Designing a minibinder against a methyltransferase

The target was a methyltransferase from a Gammaproteobacteria bacterium, possibly a single domain of it.

Target sequence: MDSIFKSSMVALKPGGIFGVVEHRANPGTDLEAMKSSGYVTEAHAIEVALKNGFELVAKSEINANSKDTKDHPKGVWTLPPRLRLDDVDREKYESIGESDRMTLLFRKPL

Starting binder sequence: MFELFQKLAAELARRVDADDLEPFIFEFDGKRYIVEAYEVGDNPDYVGWRARDADDPDSELVDILFLVPKPDGNLFQ

Predicted starting complex, target first:
Amino acid sequence: MDSIFKSSMVALKPGGIFGVVEHRANPGTDLEAMKSSGYVTEAHAIEVALKNGFELVAKSEINANSKDTKDHPKGVWTLPPRLRLDDVDREKYESIGESDRMTLLFRKPL
Amino acid sequence: MFELFQKLAAELARRVDADDLEPFIFEFDGKRYIVEAYEVGDNPDYVGWRARDADDPDSELVDILFLVPKPDGNLFQ
Repeated sequence: MDSIFKSSMVALKPGGIFGVVEHRANPGTDLEAMKSSGYVTEAHAIEVALKNGFELVAKSEINANSKDTKDHPKGVWTLPPRLRLDDVDREKYESIGESDRMTLLFRKPL
Repeated sequence: MFELFQKLAAELARRVDADDLEPFIFEFDGKRYIVEAYEVGDNPDYVGWRARDADDPDSELVDILFLVPKPDGNLFQ
């Protein structure tokens, strides 16, 4: 995460807009659980962005999914489009749909 | 700007999930943006997207950059 945020800072004009979409973990999920599940907390994504010099401008729920319980056997990759369990409980995971995703708006300072 | 950001974020997420990475024109509030996949560093787990005003001349730096996870990716790879 830190590396791609650094590269994004370099690529943007001063005052440029930086948008991040990511699979959203429940608050308080620790780093090892994030790595194994593929879900990231908003707090961690914001922390890394601020560390790289971005300013937080807004958050949006446009990509949210309240059906996502975030407790799946193969982490986030259990859900569509990946469906890592193949045919096992496929209807269940298709009815949940895609993961609950955060949508964050940052800005590069002038 | 917030409505543009929200609509673009949703459209890019939908396109990445469908493996549709072709460049496109995104219209918002009478203005046209050129949106295209853009390689940001060496991260295989994300699709980078740049968006720029269709009337703005070529520039090495971008006005808008979006990161969207690939179906098999996350921020930790």

The structures and outcomes described here all came from computation, and none was checked by experiment.

The first design made two replacements in the binder's fourth strand, L65F and L67F, and predicted binding was about the same. Like the leucines, both phenylalanines hydrogen-bonded through their backbones to the target strand running from Ile17 to Val21. Phe65 additionally reached the target's Ala11, while Phe67 lost the target's Phe5, so the larger rings seemed merely to trade contacts. The starting binder remained the current lead.

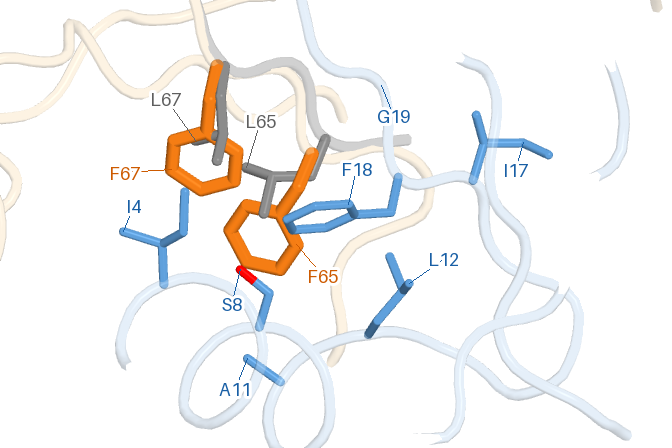
L65F and L67F, with old side chains in gray, new ones in orange, and target residues including Ile4, Leu12 and Phe18 in blue. Dashes in these pictures mark polar contacts in a single prediction; the text counts only contacts that most of the models share.

Next came E60K and L61K in a binder loop, a pair predicted to improve binding. Position 60 made no lasting contact before or after. Leu61 had rested against the target's Ala11 and Lys13; lysine kept those contacts, added Leu12 and hydrogen-bonded to the backbone of Val10. Its long stem and polar tip may have outweighed repulsion from the target's nearby Lys108, though neither replacement was tried alone. Both were carried forward.

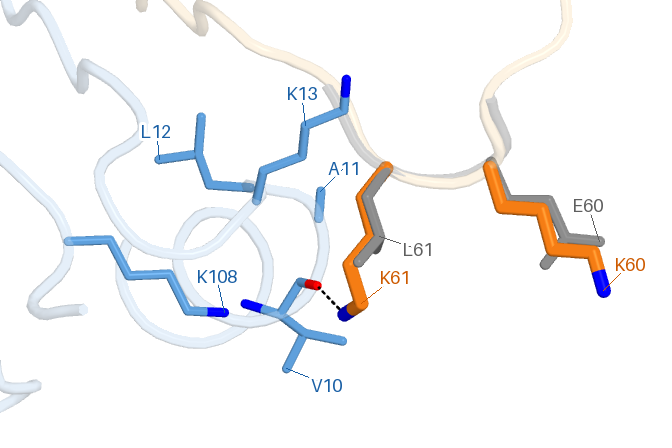
E60K and L61K with target residues Val10, Ala11, Leu12, Lys13 and Lys108.

With V62P and L75P, the modelled interaction hardly changed in strength. Proline has no backbone NH to donate, and Pro62 lost valine's backbone hydrogen bonds to the target's Ala11 and Lys13. Pro75 exchanged leucine's hydrogen bond to the target's Glu22 for one to Met1, and also touched the target's Val40. Gains and losses may have cancelled, and the current lead stayed.

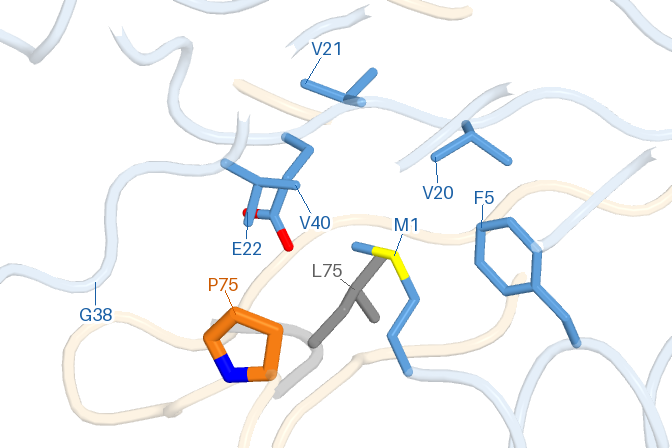
L75P with target residues including Met1, Glu22 and Val40.

The combination of M1A, L65V and L67F was expected neither to help nor to hurt. Ala1 gave up methionine's contact with the target's Ile17, and Phe67 again lost the target's Phe5. Val65 retained leucine's target partners, Ser8, Leu12 and Phe18, suggesting that this site accepted hydrophobic side chains of different sizes. These replacements were not kept.

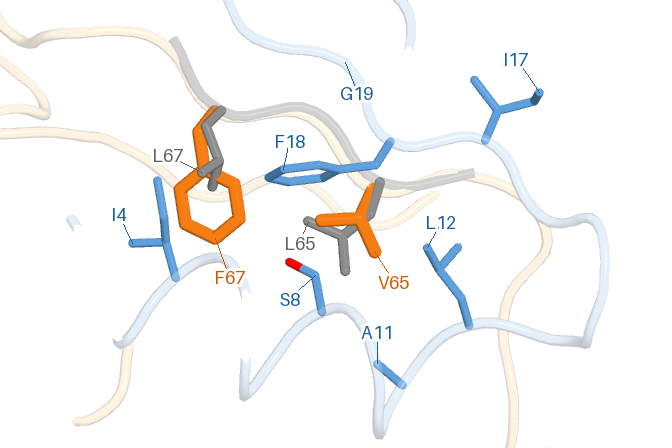
L65V and L67F with target residues including Ile4, Ser8, Leu12 and Phe18.

A design with V62K, L67F and N74S was predicted to impair binding and was set aside. Lys62 only grazed the target's Lys13, losing valine's backbone bonds and its packing against Leu12. Ser74 kept asparagine's contact with the target's Gly38 and added hydrogen bonds there and to Glu22. Since Phe67 had already appeared in neutral designs, position 62 was a plausible but unproven source of the cost.

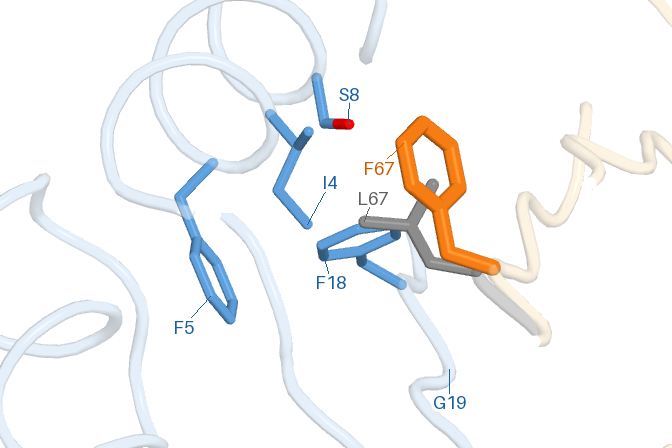
L67F with target residues Ile4, Phe5, Ser8, Phe18 and Gly19.

For F5L with F66D, the predicted effect was strongly negative. In the binder's helix, Phe5 had spanned the target's Thr103, Leu104 and Leu105, whereas leucine reached only Leu105. Asp66 stayed against the target's Gly19 but lost Val21. Shrinking one hydrophobic side chain and placing a charge on a nonpolar surface could each have contributed, and both were discarded.

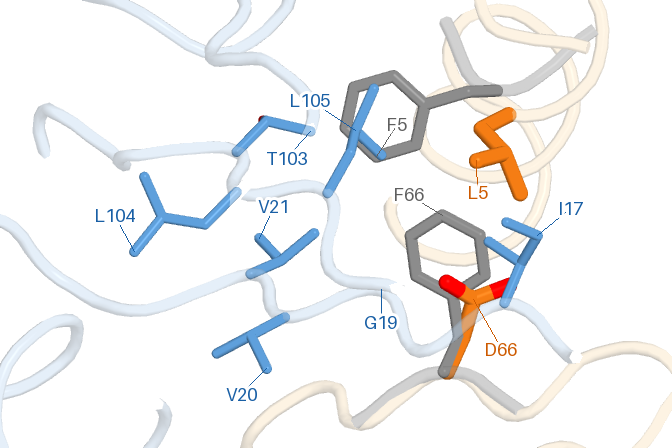
F5L and F66D with target residues including Gly19, Val21, Thr103 and Leu105.

On its own, L75P was predicted to stabilize the complex, and it joined the current lead. Leucine had contacted the target's Met1 and Glu22; proline lay against the target's Met1 and Val40 and made a backbone hydrogen bond with that methionine. Its rigid ring may have held the loop in a suitable shape. The result also implied that V62P had masked this benefit earlier.

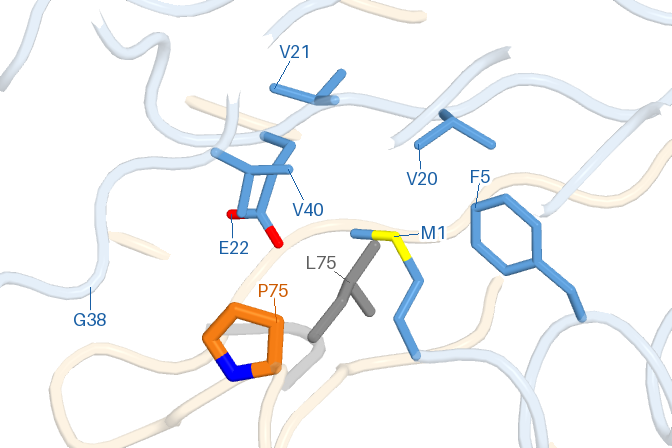
L75P with target residues including Met1, Val21, Glu22 and Val40.

When A9M, V40E and F66K were made together, the modelled interaction got much weaker. Met9 reached well beyond alanine, onto the target's Gly19, Val20, Val21 and Thr103. However, the binder's Glu40 lost valine's packing on the target's Ile4, Ser7 and Ser8, and Lys66 only brushed the target's Gly19, where phenylalanine had rested. Putting charges in place of hydrophobic contacts probably outweighed any gain, and the design was dropped.

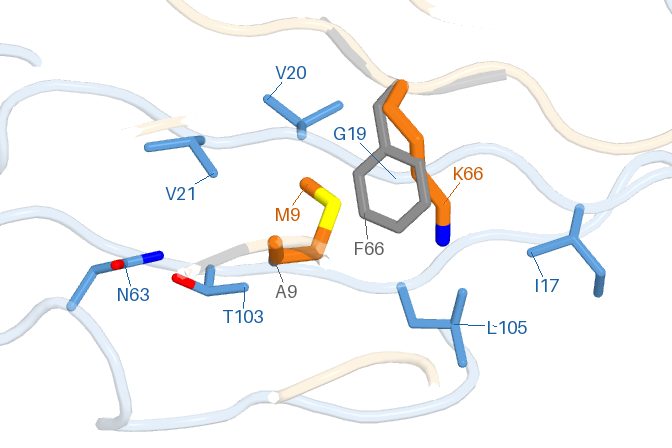
A9M and F66K with target residues including Gly19, Val20, Val21 and Thr103.

The replacements Q6A, V62I and L65E were expected to hurt badly and were not retained. Ala6 could not make glutamine's hydrogen bond to the target's Ser60, and the binder's Ile62 lost valine's backbone bond to the target's Lys13. Glu65 preserved the strand pairing but lost the target's Ser8 and Phe18. A carboxylate is costly to remove from water, so it probably suited this site poorly, although its share of the loss was unknown.

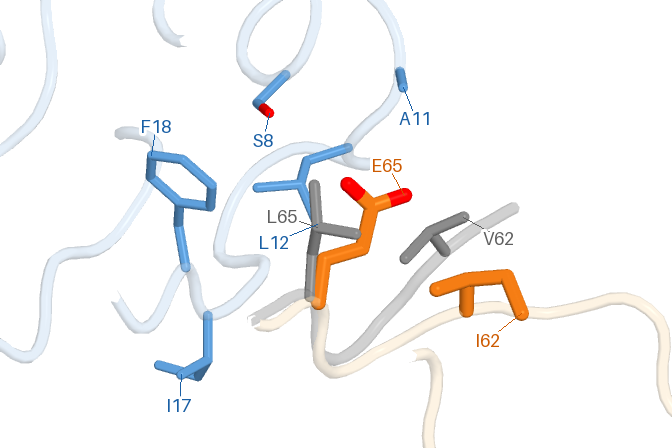
L65E and V62I with target residues Ser8, Ala11, Leu12, Ile17 and Phe18.

Further along the strand, L67N and V68T were predicted to destabilize the complex greatly. The backbone bonds survived, Thr68 still met the target's Val21, and Asn67 kept the target's Ile4 and Phe18 while losing its Phe5. With so much preserved, the likely problem was chemical: polar groups now lay against nonpolar side chains that could not replace their hydrogen bonds to water. The current lead stood.

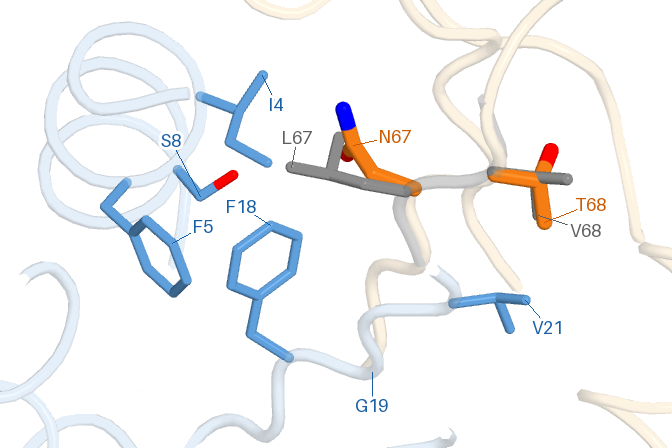
L67N and V68T with target residues including Ile4, Phe5, Phe18 and Val21.

Pairing L65I with P75F had an essentially neutral predicted effect. Ile65 reproduced leucine's contacts, consistent with a tolerant hydrophobic site. Phe75 reached further, adding the target's Glu22, His44 and Val48, but lost proline's backbone bond to the target's Met1. Broader packing may have just repaid that loss, and neither replacement was adopted.

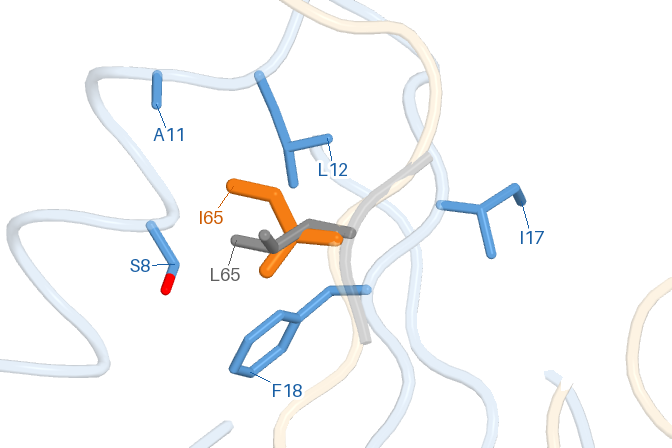
L65I with target residues Ser8, Ala11, Leu12, Ile17 and Phe18.

The design carrying A10L and F76L left predicted binding roughly unchanged. Leu10 touched the target's Ile62, as alanine had. Leu76 kept phenylalanine's contacts with the target's Met34, Val40 and His44, and exchanged Leu31 and Lys35 for the target's Met1. An aromatic ring therefore seemed dispensable here, but the current lead was retained.

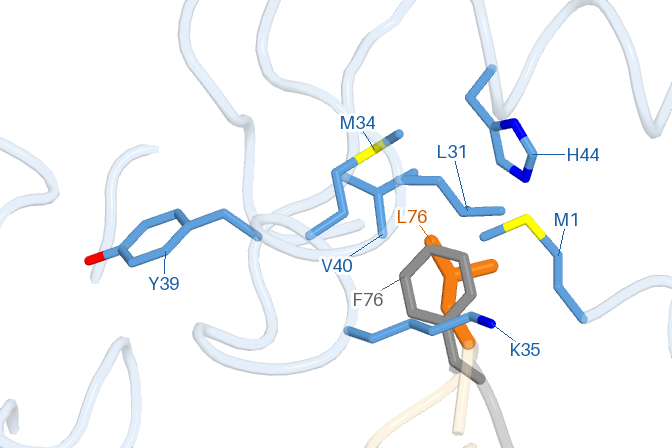
F76L with target residues including Met1, Leu31, Met34, Val40 and His44.

With A13H, D63H and P71T, the modelled interaction got weaker. His13 formed hydrogen bonds to the target's Glu98 and Arg101 that alanine had lacked, and Thr71 added the target's Arg82 to an existing contact with Pro81. His63 kept its backbone pairing but lost aspartate's salt bridge to the target's Lys13. That loss may have outweighed the additions, and none of the three was kept.

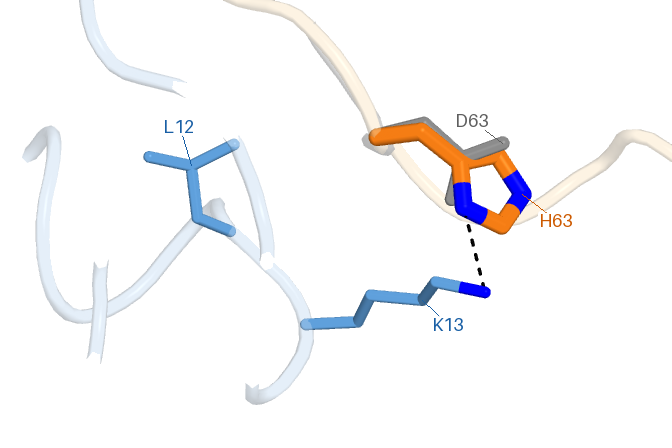
D63H with target residues Leu12 and Lys13.

For K31T, Y38Q and G48V together, the predicted effect was positive, and this design became the current lead. Neither Thr31 nor Gln38 made steady contact, though Tyr38 had grazed the target's Ala11. Val48 packed against the target's Ile4, which glycine had not reached, and valine generally suits a strand better. Elsewhere, the binder's Arg50 and Lys60 gained hydrogen bonds to the target's Ala11 and Lys13, respectively, while the binder's Val62 lost its contacts. No single replacement could be given the credit.

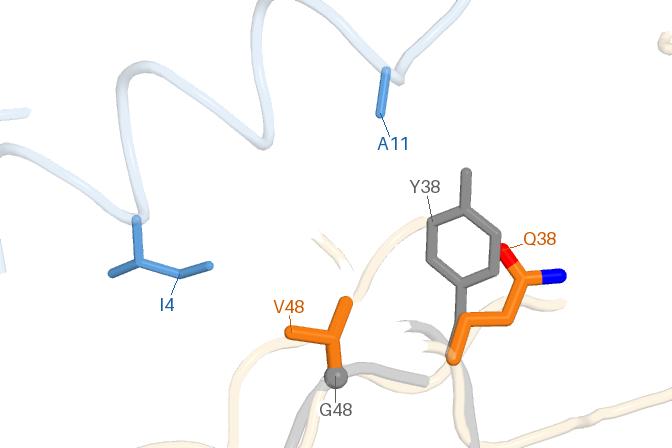
G48V and Y38Q with target residues Ile4 and Ala11.

A design combining F2W, G73D and F76Y was predicted to impair binding severely and was left behind. Trp2 added the target's Leu105, but Asp73 lost glycine's backbone hydrogen bond to the target's Trp77. Tyr76 no longer held the target patch around Met34 and His44, and the neighbouring Pro75 lost its contacts too. The binder's tail apparently came loose, perhaps through the loss of glycine's flexibility, the added hydroxyl, or both.

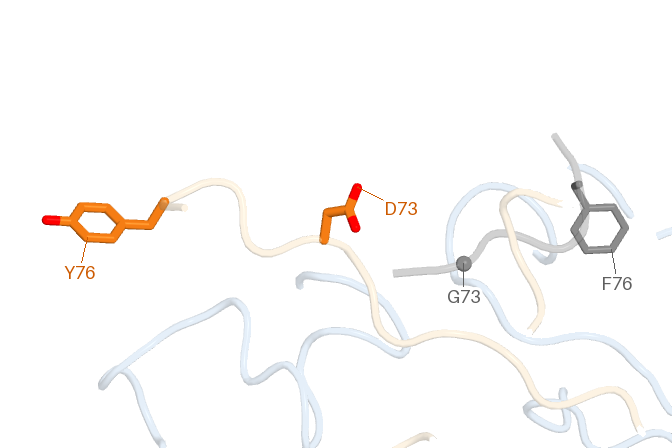
F76Y and G73D, with the old binder laid onto the new pose and no target residue near enough to draw.

The pair A9P and I64T was expected to hurt greatly and was not taken up. Pro9 packed against the target's Thr103, which alanine had only skimmed, and Thr64 kept isoleucine's contact with the target's Ile17, so these contacts explained little. Proline may have distorted the helix, consistent with the binder's Phe2 losing the target's Lys59 and Ser60. Threonine's polarity may also have counted.

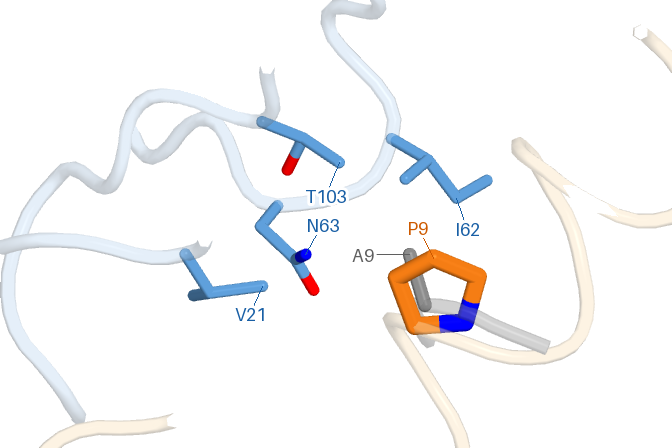
A9P with target residues Val21, Ile62, Asn63 and Thr103.

The best design overall carried K31T, Y38Q, G48V, E60K, L61K and L75P. It was predicted to bind far better than the starting binder, with a confidently modelled interface.

Final binder sequence: MFELFQKLAAELARRVDADDLEPFIFEFDGTRYIVEAQEVGDNPDYVVWRARDADDPDSKKVDILFLVPKPDGNPFQ

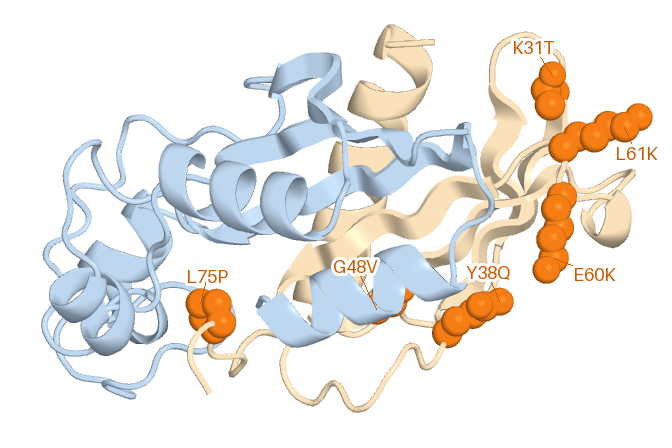
The final complex, with the target in pale blue, the binder in pale orange and side chains that differ from the start as orange spheres.

Taken together, the predictions favored a binder strand, positions 63 to 69, paired with the target's Ile17, Gly19 and Val21. They favored aspartate at 63, near the target's Lys13, and hydrophobic side chains from 64 to 68. Size appeared flexible: designs with leucine, isoleucine, valine or phenylalanine at 65, and leucine or phenylalanine at 67, fared alike.

Around that strand, the favored binder had an unbroken helix presenting Phe2 and Phe5 for packing, Gln6 for a hydrogen bond and Asp17 for a salt bridge to the target's Arg101. It set valines at 40 and 48 against the target's Ile4 and carried lysines at 60 and 61. Its tail held Gly73, Pro75 and a nonpolar residue at 76, with phenylalanine at 75 also tolerated.

The predictions argued against charged or polar replacements at the hydrophobic positions, proline in the helix or at 62, and G73D together with F76Y. Most of those warnings rested on combined replacements, so they applied more firmly to the combinations than to any one residue.